# Fitting a nanobody to a TetR family protein

The starting design is a nanobody that lies across a largely helical surface of its target, a TetR family transcriptional regulator C-terminal domain-containing protein from Bacillota. All structures and binding effects here are predictions and may be mistaken.

Target: MNTAIESDDTHPELRKKAQKSLERMLQYIKEILYQGIQNCELRSNLDIDALATFIFSALEGGIMLSKLEGNNRHMQFNIESLSKYLEQFSLQSS

Starting design: QVQLVETGGGLVQPGGSLRLSCTASGFTGSIILMTWYRQAPGKQRELVAVILTTNDSTNYTDSVRGRFTISRDNTKNMVYLQMNSLKPEDTAVYYCNVNTDRSWGQGTQVTVSS

Structure prediction before any mutation:
Amino acid sequence: MNTAIESDDTHPELRKKAQKSLERMLQYIKEILYQGIQNCELRSNLDIDALATFIFSALEGGIMLSKLEGNNRHMQFNIESLSKYLEQFSLQSS
Amino acid sequence: QVQLVETGGGLVQPGGSLRLSCTASGFTGSIILMTWYRQAPGKQRELVAVILTTNDSTNYTDSVRGRFTISRDNTKNMVYLQMNSLKPEDTAVYYCNVNTDRSWGQGTQVTVSS
């Protein structure tokens, strides 16, 4: 993930690779959300692009912060927060 | 309903190795987050290892870094924990989880004892 942050101005070919990798990862999450809607597990009135961006950012940020601290504390915070947040969009309340 | 089945635990001597497996069944969506937790007797459950399926980013708690490796099989919805150089303090029940599901399996017992 550090490659995307470091490559945007000085190495155009690395930036292109990082952009393509980011697009693939976001599309993967979007497809998961879309399948949840198709399977009647999630509400159909979701902003899939915004939600996918938020989910990706929270998970990657959790890993980055946790690596800096040498433990999984921030990742654990983000997993719990995402779980609570996503429940409001579920068609089957937990 | 999601069912999580952990296998691969057992009794092993210090310095030994075990490979834990987790199968998620009854899951109708795709998996983006796979985790291993452990709970030792009298201790709180702790997140040991995590992997994101989007880019295979991983992280580990310091006490296991360099000794444990989380991995997954993209084609089988399986997650693994390779545990090397096991120590008595690794003795715990190990649990997997997928996405942010609040359901837990029964876990698999790992006991490291001479």

Numbering is sequential along each chain, without an antibody scheme, and residues are the nanobody's unless marked as the target's. CDR1 meets target Tyr28 and Ile32, while CDR2 stretches from target Met25 to Asn72. Framework Leu47 rests on target Met75, and CDR3 reaches target Ser83 and Glu87. Each variant is built on, and compared with, the current lead, initially this design.

## CDR2 and the flanking loops

Problem: What happens to binding with arginine in place of Leu52 and serine in place of Asn59?

Solution: It likely drops sharply, and no reliable pose emerges. Leu52 packs against target Leu59, Glu60 and Ile63, and Asn59 hydrogen-bonds to target Asn71 and Asn72. Burying a charge or shortening the hydrogen-bonding side chain could be responsible.

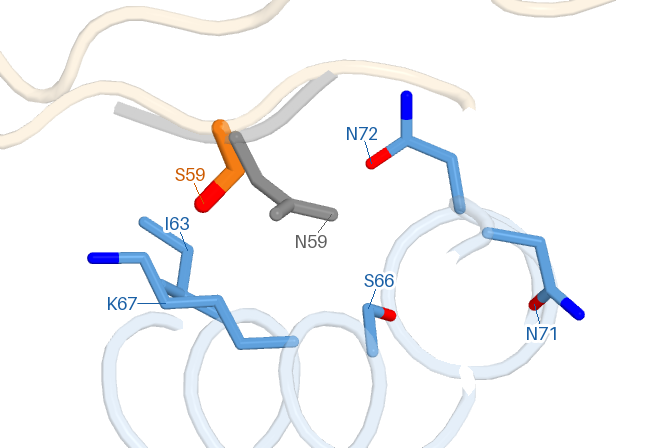
Serine in place of Asn59, overlaid on the earlier pose near target Lys67, Asn71 and Asn72, with the old side chain gray, the new orange and the target blue. Each close-up shows one of several predicted models, with close polar atoms joined by dashes; the text counts only contacts that most of the models share.

Problem: Does the variant with asparagine in place of Ser57 outperform the current lead?

Solution: Yes, it is predicted to, and becomes the lead. Serine only grazes target Glu60 and Ile63. The longer asparagine packs on target Ile63 and hydrogen-bonds to target Glu60 and Lys67, as suits an amide that both donates and accepts.

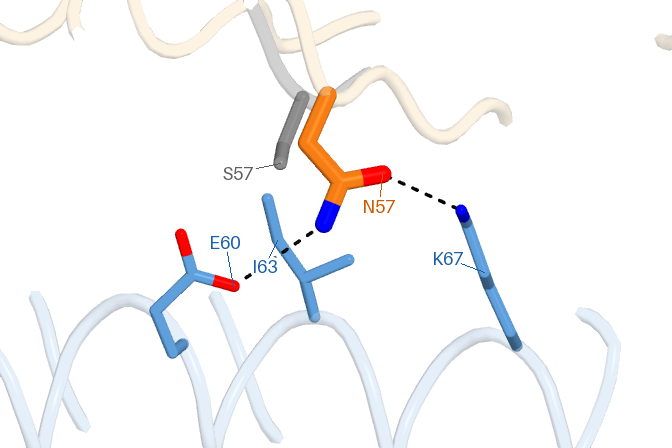
Asparagine in place of Ser57, with target Glu60, Ile63 and Lys67.

Problem: What's the verdict on histidine in place of Arg102?

Solution: Neutral. Predicted binding is about the same, so arginine stays. Its salt bridge with target Glu87 gives way to hydrogen bonds with target Ser83 and Glu87, apparently an even trade.

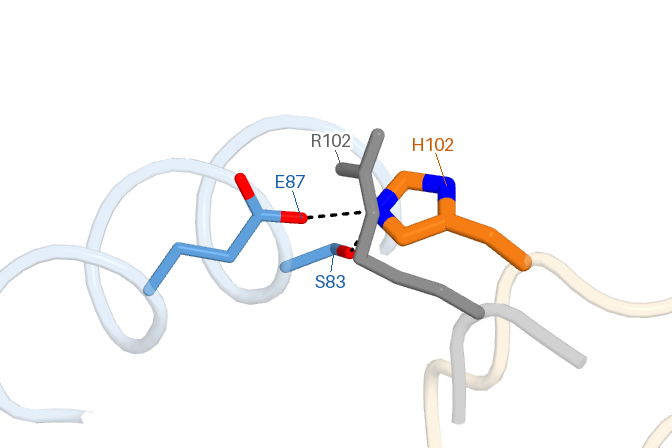
Histidine in place of Arg102, with target Ser83 and Glu87.

Problem: Does glutamine in place of Thr28, with tyrosine in place of Asn57, help or hurt?

Solution: The pair hurts badly in the prediction, leaving placement uncertain. Thr28's hydrogen bond to target Asn39 is at stake, and tyrosine may be too bulky between target Glu60 and Lys67.

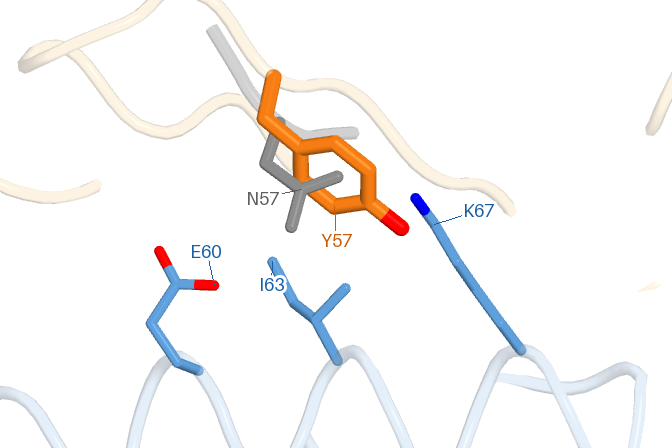
Tyrosine in place of Asn57, overlaid on the earlier pose near target Glu60, Ile63 and Lys67.

Problem: Assess whether arginine in place of both Leu33 and Asn57 gains or loses affinity.

Solution: It is likely to lose a great deal, with no trustworthy docking. Leu33 packs on target Ile79, a poor partner for a charge, and arginine at 57 might repel target Lys67. Either could explain the loss.

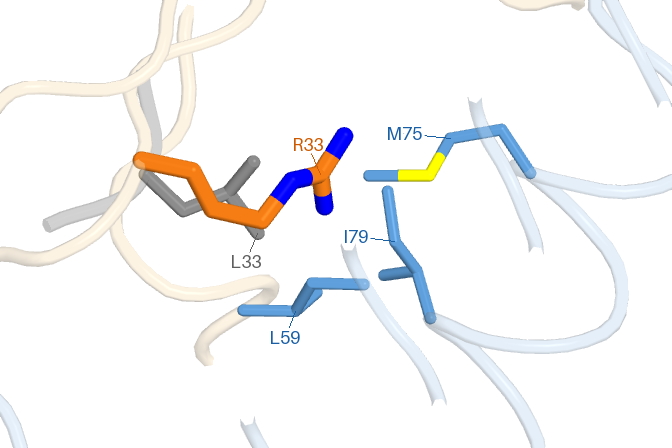
Arginine in place of Leu33, overlaid on the earlier pose near target Leu59, Met75 and Ile79.

Problem: What happens to binding with alanine in place of Thr28, tryptophan in place of Leu52 and histidine in place of Arg102?

Solution: It likely falls steeply, and the pose is unresolved. Histidine alone is tolerated, so suspicion falls on the lost Thr28 hydroxyl or on tryptophan crowding target Leu59 and Ile63.

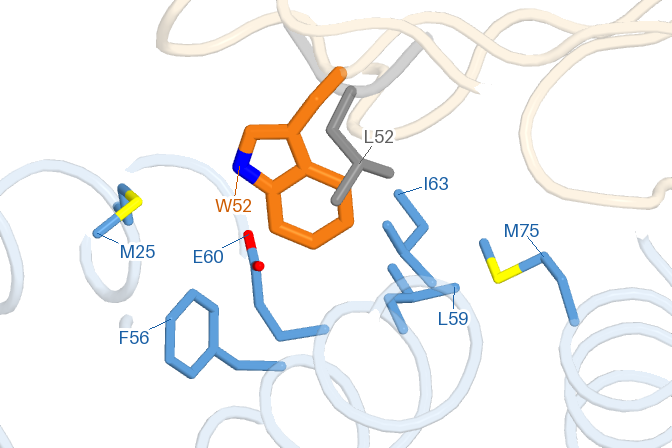
Tryptophan in place of Leu52, overlaid on the earlier pose near target Leu59, Glu60 and Ile63.

Problem: Does the variant with aspartate in place of Asn59 outperform the current lead?

Solution: No, they are predicted to perform alike, and asparagine stays. Aspartate trades hydrogen bonds with target Asn71 and Asn72 for one with target Ser66, plus packing on target Ile63. Several framework backbone bonds vanish while contacts form elsewhere, perhaps balancing out.

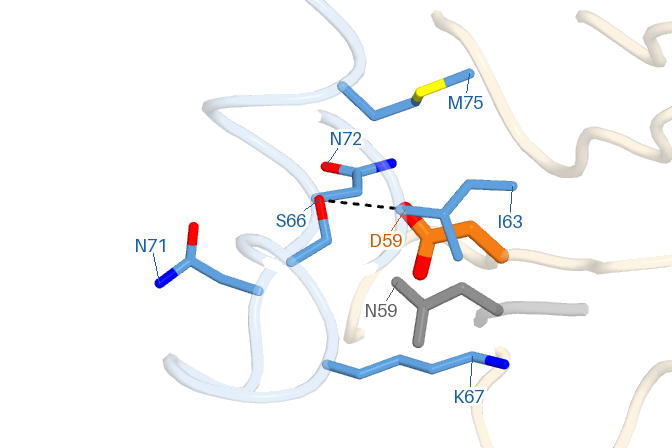
Aspartate in place of Asn59, with target Ile63, Ser66, Asn71 and Asn72.

Problem: What's the verdict on tyrosine in place of Thr54?

Solution: Favourable: modelled binding improves, making this the lead. Threonine packs on target Met25 and Tyr28. Tyrosine keeps the former, reaches target Phe56 and hydrogen-bonds to target Glu60. A ring tipped with a hydroxyl seems to suit this greasy patch with an acidic edge.

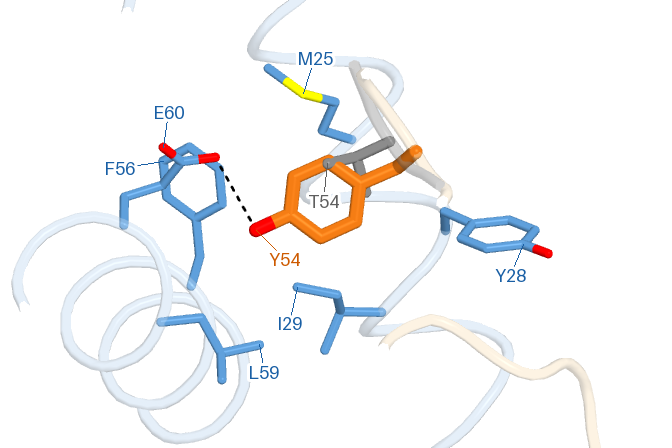
Tyrosine in place of Thr54, with target Met25, Phe56 and Glu60.

Problem: Do phenylalanine in place of Leu52, aspartate in place of Asn55 and methionine in place of Asn59 together help or hurt?

Solution: They are predicted to hurt severely, with no dependable binding mode. Phenylalanine may crowd target Ile63, aspartate could repel target Glu60, and methionine cannot reproduce the amide's bonds to target Asn71 and Asn72.

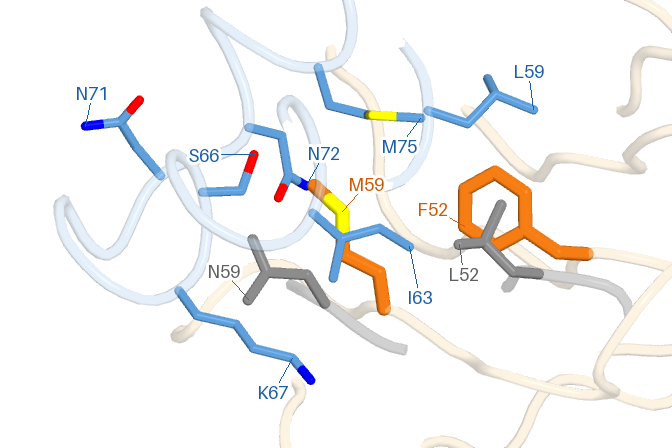
Methionine in place of Asn59 and phenylalanine in place of Leu52, with target Leu59, Ile63, Asn71 and Asn72.

Problem: Assess the affinity of a variant with tryptophan in place of Asn57, aspartate in place of Thr58 and tyrosine in place of Asn59.

Solution: It is likely to lose heavily, and its position is unclear. The original residues all touch target Lys67, Thr58 through a backbone bond. Large rings may not fit this polar stretch, though no mutation is isolated.

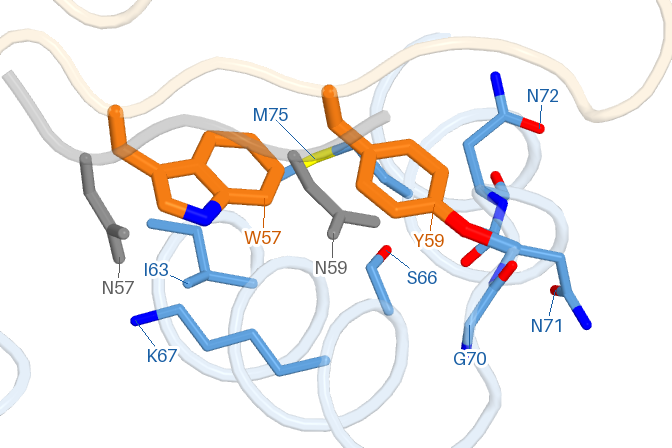
Tyrosine in place of Asn59 and tryptophan in place of Asn57, with target Ile63, Lys67 and Asn72.

## CDR1, CDR3 and the loop between

Problem: What happens to binding with leucine in place of Ile32?

Solution: It likely goes up, and leucine joins the lead. Both side chains pack on target Tyr28, Ile29 and Ile32, but leucine also reaches target Leu59. Branching farther from the backbone may fit better, and Ile31 and Thr53 gain hydrogen bonds to target Tyr28.

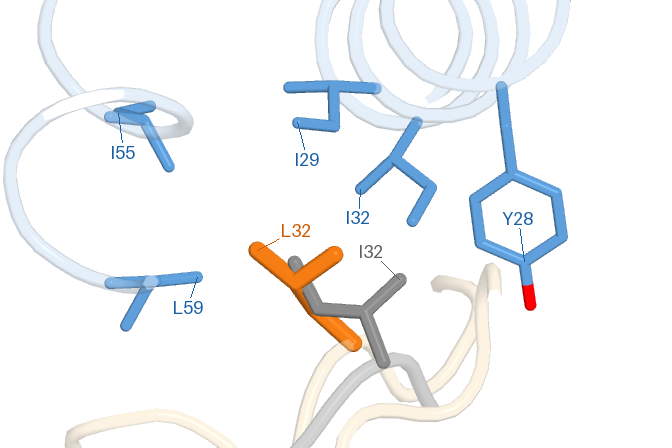
Leucine in place of Ile32, with target Tyr28, Ile29, Ile32 and Leu59.

Problem: Does the variant with histidine in place of Arg102 outperform this newer lead?

Solution: No, their predicted binding is similar, and arginine remains. Here arginine hydrogen-bonds to target Ser83. Histidine does too, and also engages target Glu87, to no evident benefit.

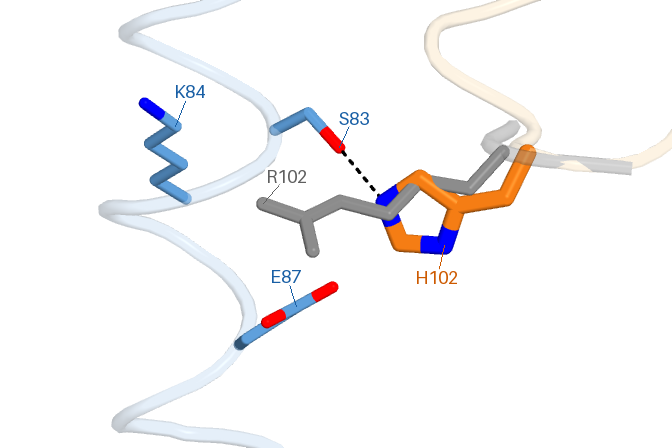
Histidine in place of Arg102, with target Ser83, Lys84 and Glu87.

Problem: What's the verdict on tyrosine in place of Gly29, leucine in place of Thr58 and histidine in place of Arg102?

Solution: Favourable: computed binding improves, and all three carry forward. Glycine only brushes the target, whereas tyrosine covers target Ile32, Gly36 and Glu41. Leucine preserves the backbone bond to target Lys67, and histidine again adds a bond to target Glu87. The ring's packing is a plausible but unproven cause.

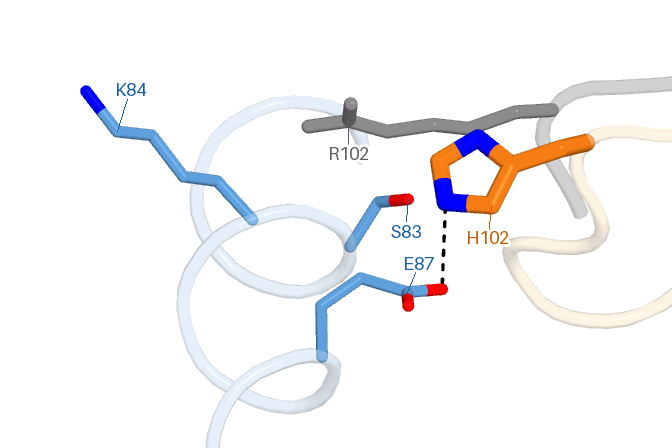
Histidine in place of Arg102, with target Ser83, Lys84 and Glu87.

Problem: Does threonine in place of His102 help or hurt?

Solution: Neither, by prediction, so histidine stays. Threonine gives up the hydrogen bonds to target Ser83 and Glu87. Those bonds may matter little, or new CDR1 contacts with target Gln35 may compensate.

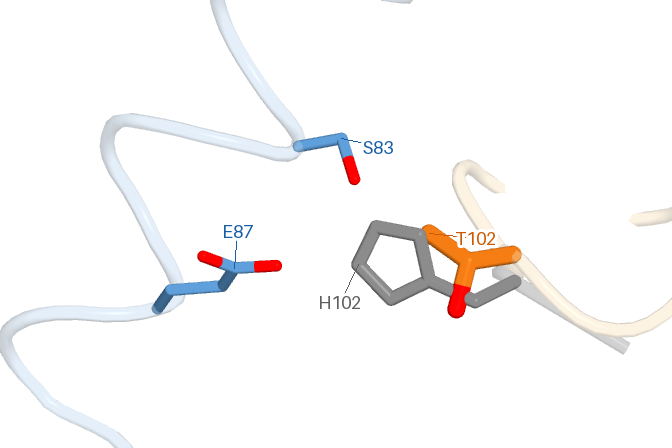
Threonine in place of His102, with target Ser83 and Glu87.

Problem: Assess whether methionine in place of Leu33, with lysine in place of Tyr54, gains or loses affinity.

Solution: It is likely to lose affinity and is set aside. Methionine retains leucine's packing on target Leu59 and Ile79. Lysine loses tyrosine's contacts with target Phe56 and Glu60, forming no salt bridge in exchange, which makes it the likelier cause.

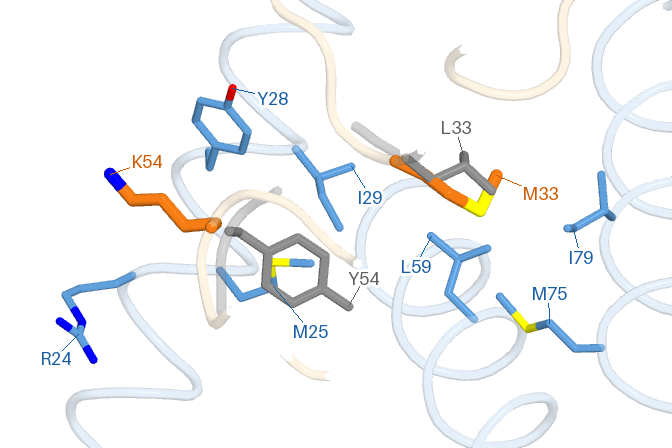
Lysine in place of Tyr54 and methionine in place of Leu33, with target Met25, Tyr28, Leu59 and Ile79.

Problem: What happens to binding with valine in place of Thr53 and methionine in place of Thr100?

Solution: It likely rises, and both enter the lead. Valine packs on target Tyr28 where threonine hydrogen-bonded. Methionine keeps the contact with target Ile79 and the backbone bond to target Ser83, and reaches target Leu82. Either nonpolar gain could contribute.

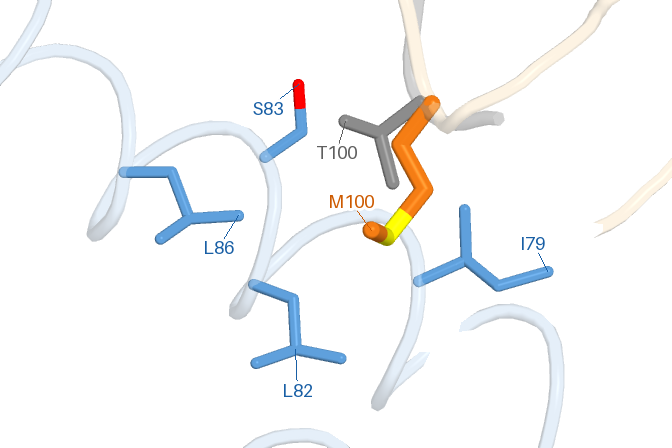
Methionine in place of Thr100, with target Ile79, Leu82, Ser83 and Leu86.

Problem: Does the variant with aspartate in place of Ser30 outperform the current lead?

Solution: No, they are expected to perform alike, so serine stays. Both pack on target Ile32 and share a backbone bond to target Gln35. Aspartate's extra hydrogen bond there may merely repay the cost of shedding water.

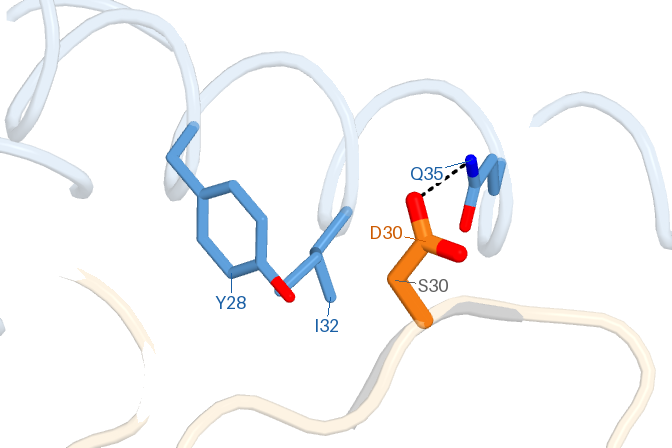
Aspartate in place of Ser30, with target Tyr28, Ile32 and Gln35.

## The whole interface

The best design carries Tyr29, Leu32, Val53, Tyr54, Asn57, Leu58, Met100 and His102. It has a confidently modelled interface and is predicted to bind far better than the start.

Final design: QVQLVETGGGLVQPGGSLRLSCTASGFTYSILLMTWYRQAPGKQRELVAVILVYNDNLNYTDSVRGRFTISRDNTKNMVYLQMNSLKPEDTAVYYCNVNMDHSWGQGTQVTVSS

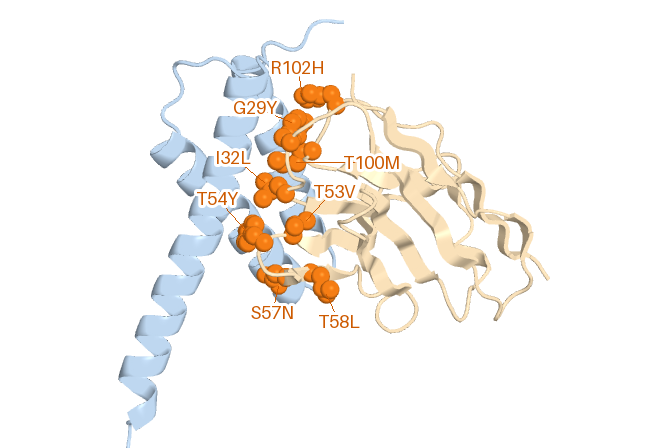
The final complex, with the target pale blue, the nanobody pale orange and changed side chains as orange spheres.

The predictions favor nonpolar packing around target Met25, Tyr28, Phe56 and Leu59, with leucine at 32 and tyrosine at 54, whose hydroxyl meets target Glu60. They also favor asparagine at 57, bridging target Glu60 and Lys67. Tyr29, Val53 and Met100 add packing, though each succeeds only in combination. Leu33, Leu47 and Leu52 cover further hydrophobic surface, and position 59 accepts asparagine or aspartate. Positions 30 and 102 tolerate the polar alternatives tried.

Bulky replacements at 52, 57 and 59, and positive charges at 33 and 54, appear only in variants with weaker predicted binding. They are worth avoiding, although none is tested alone.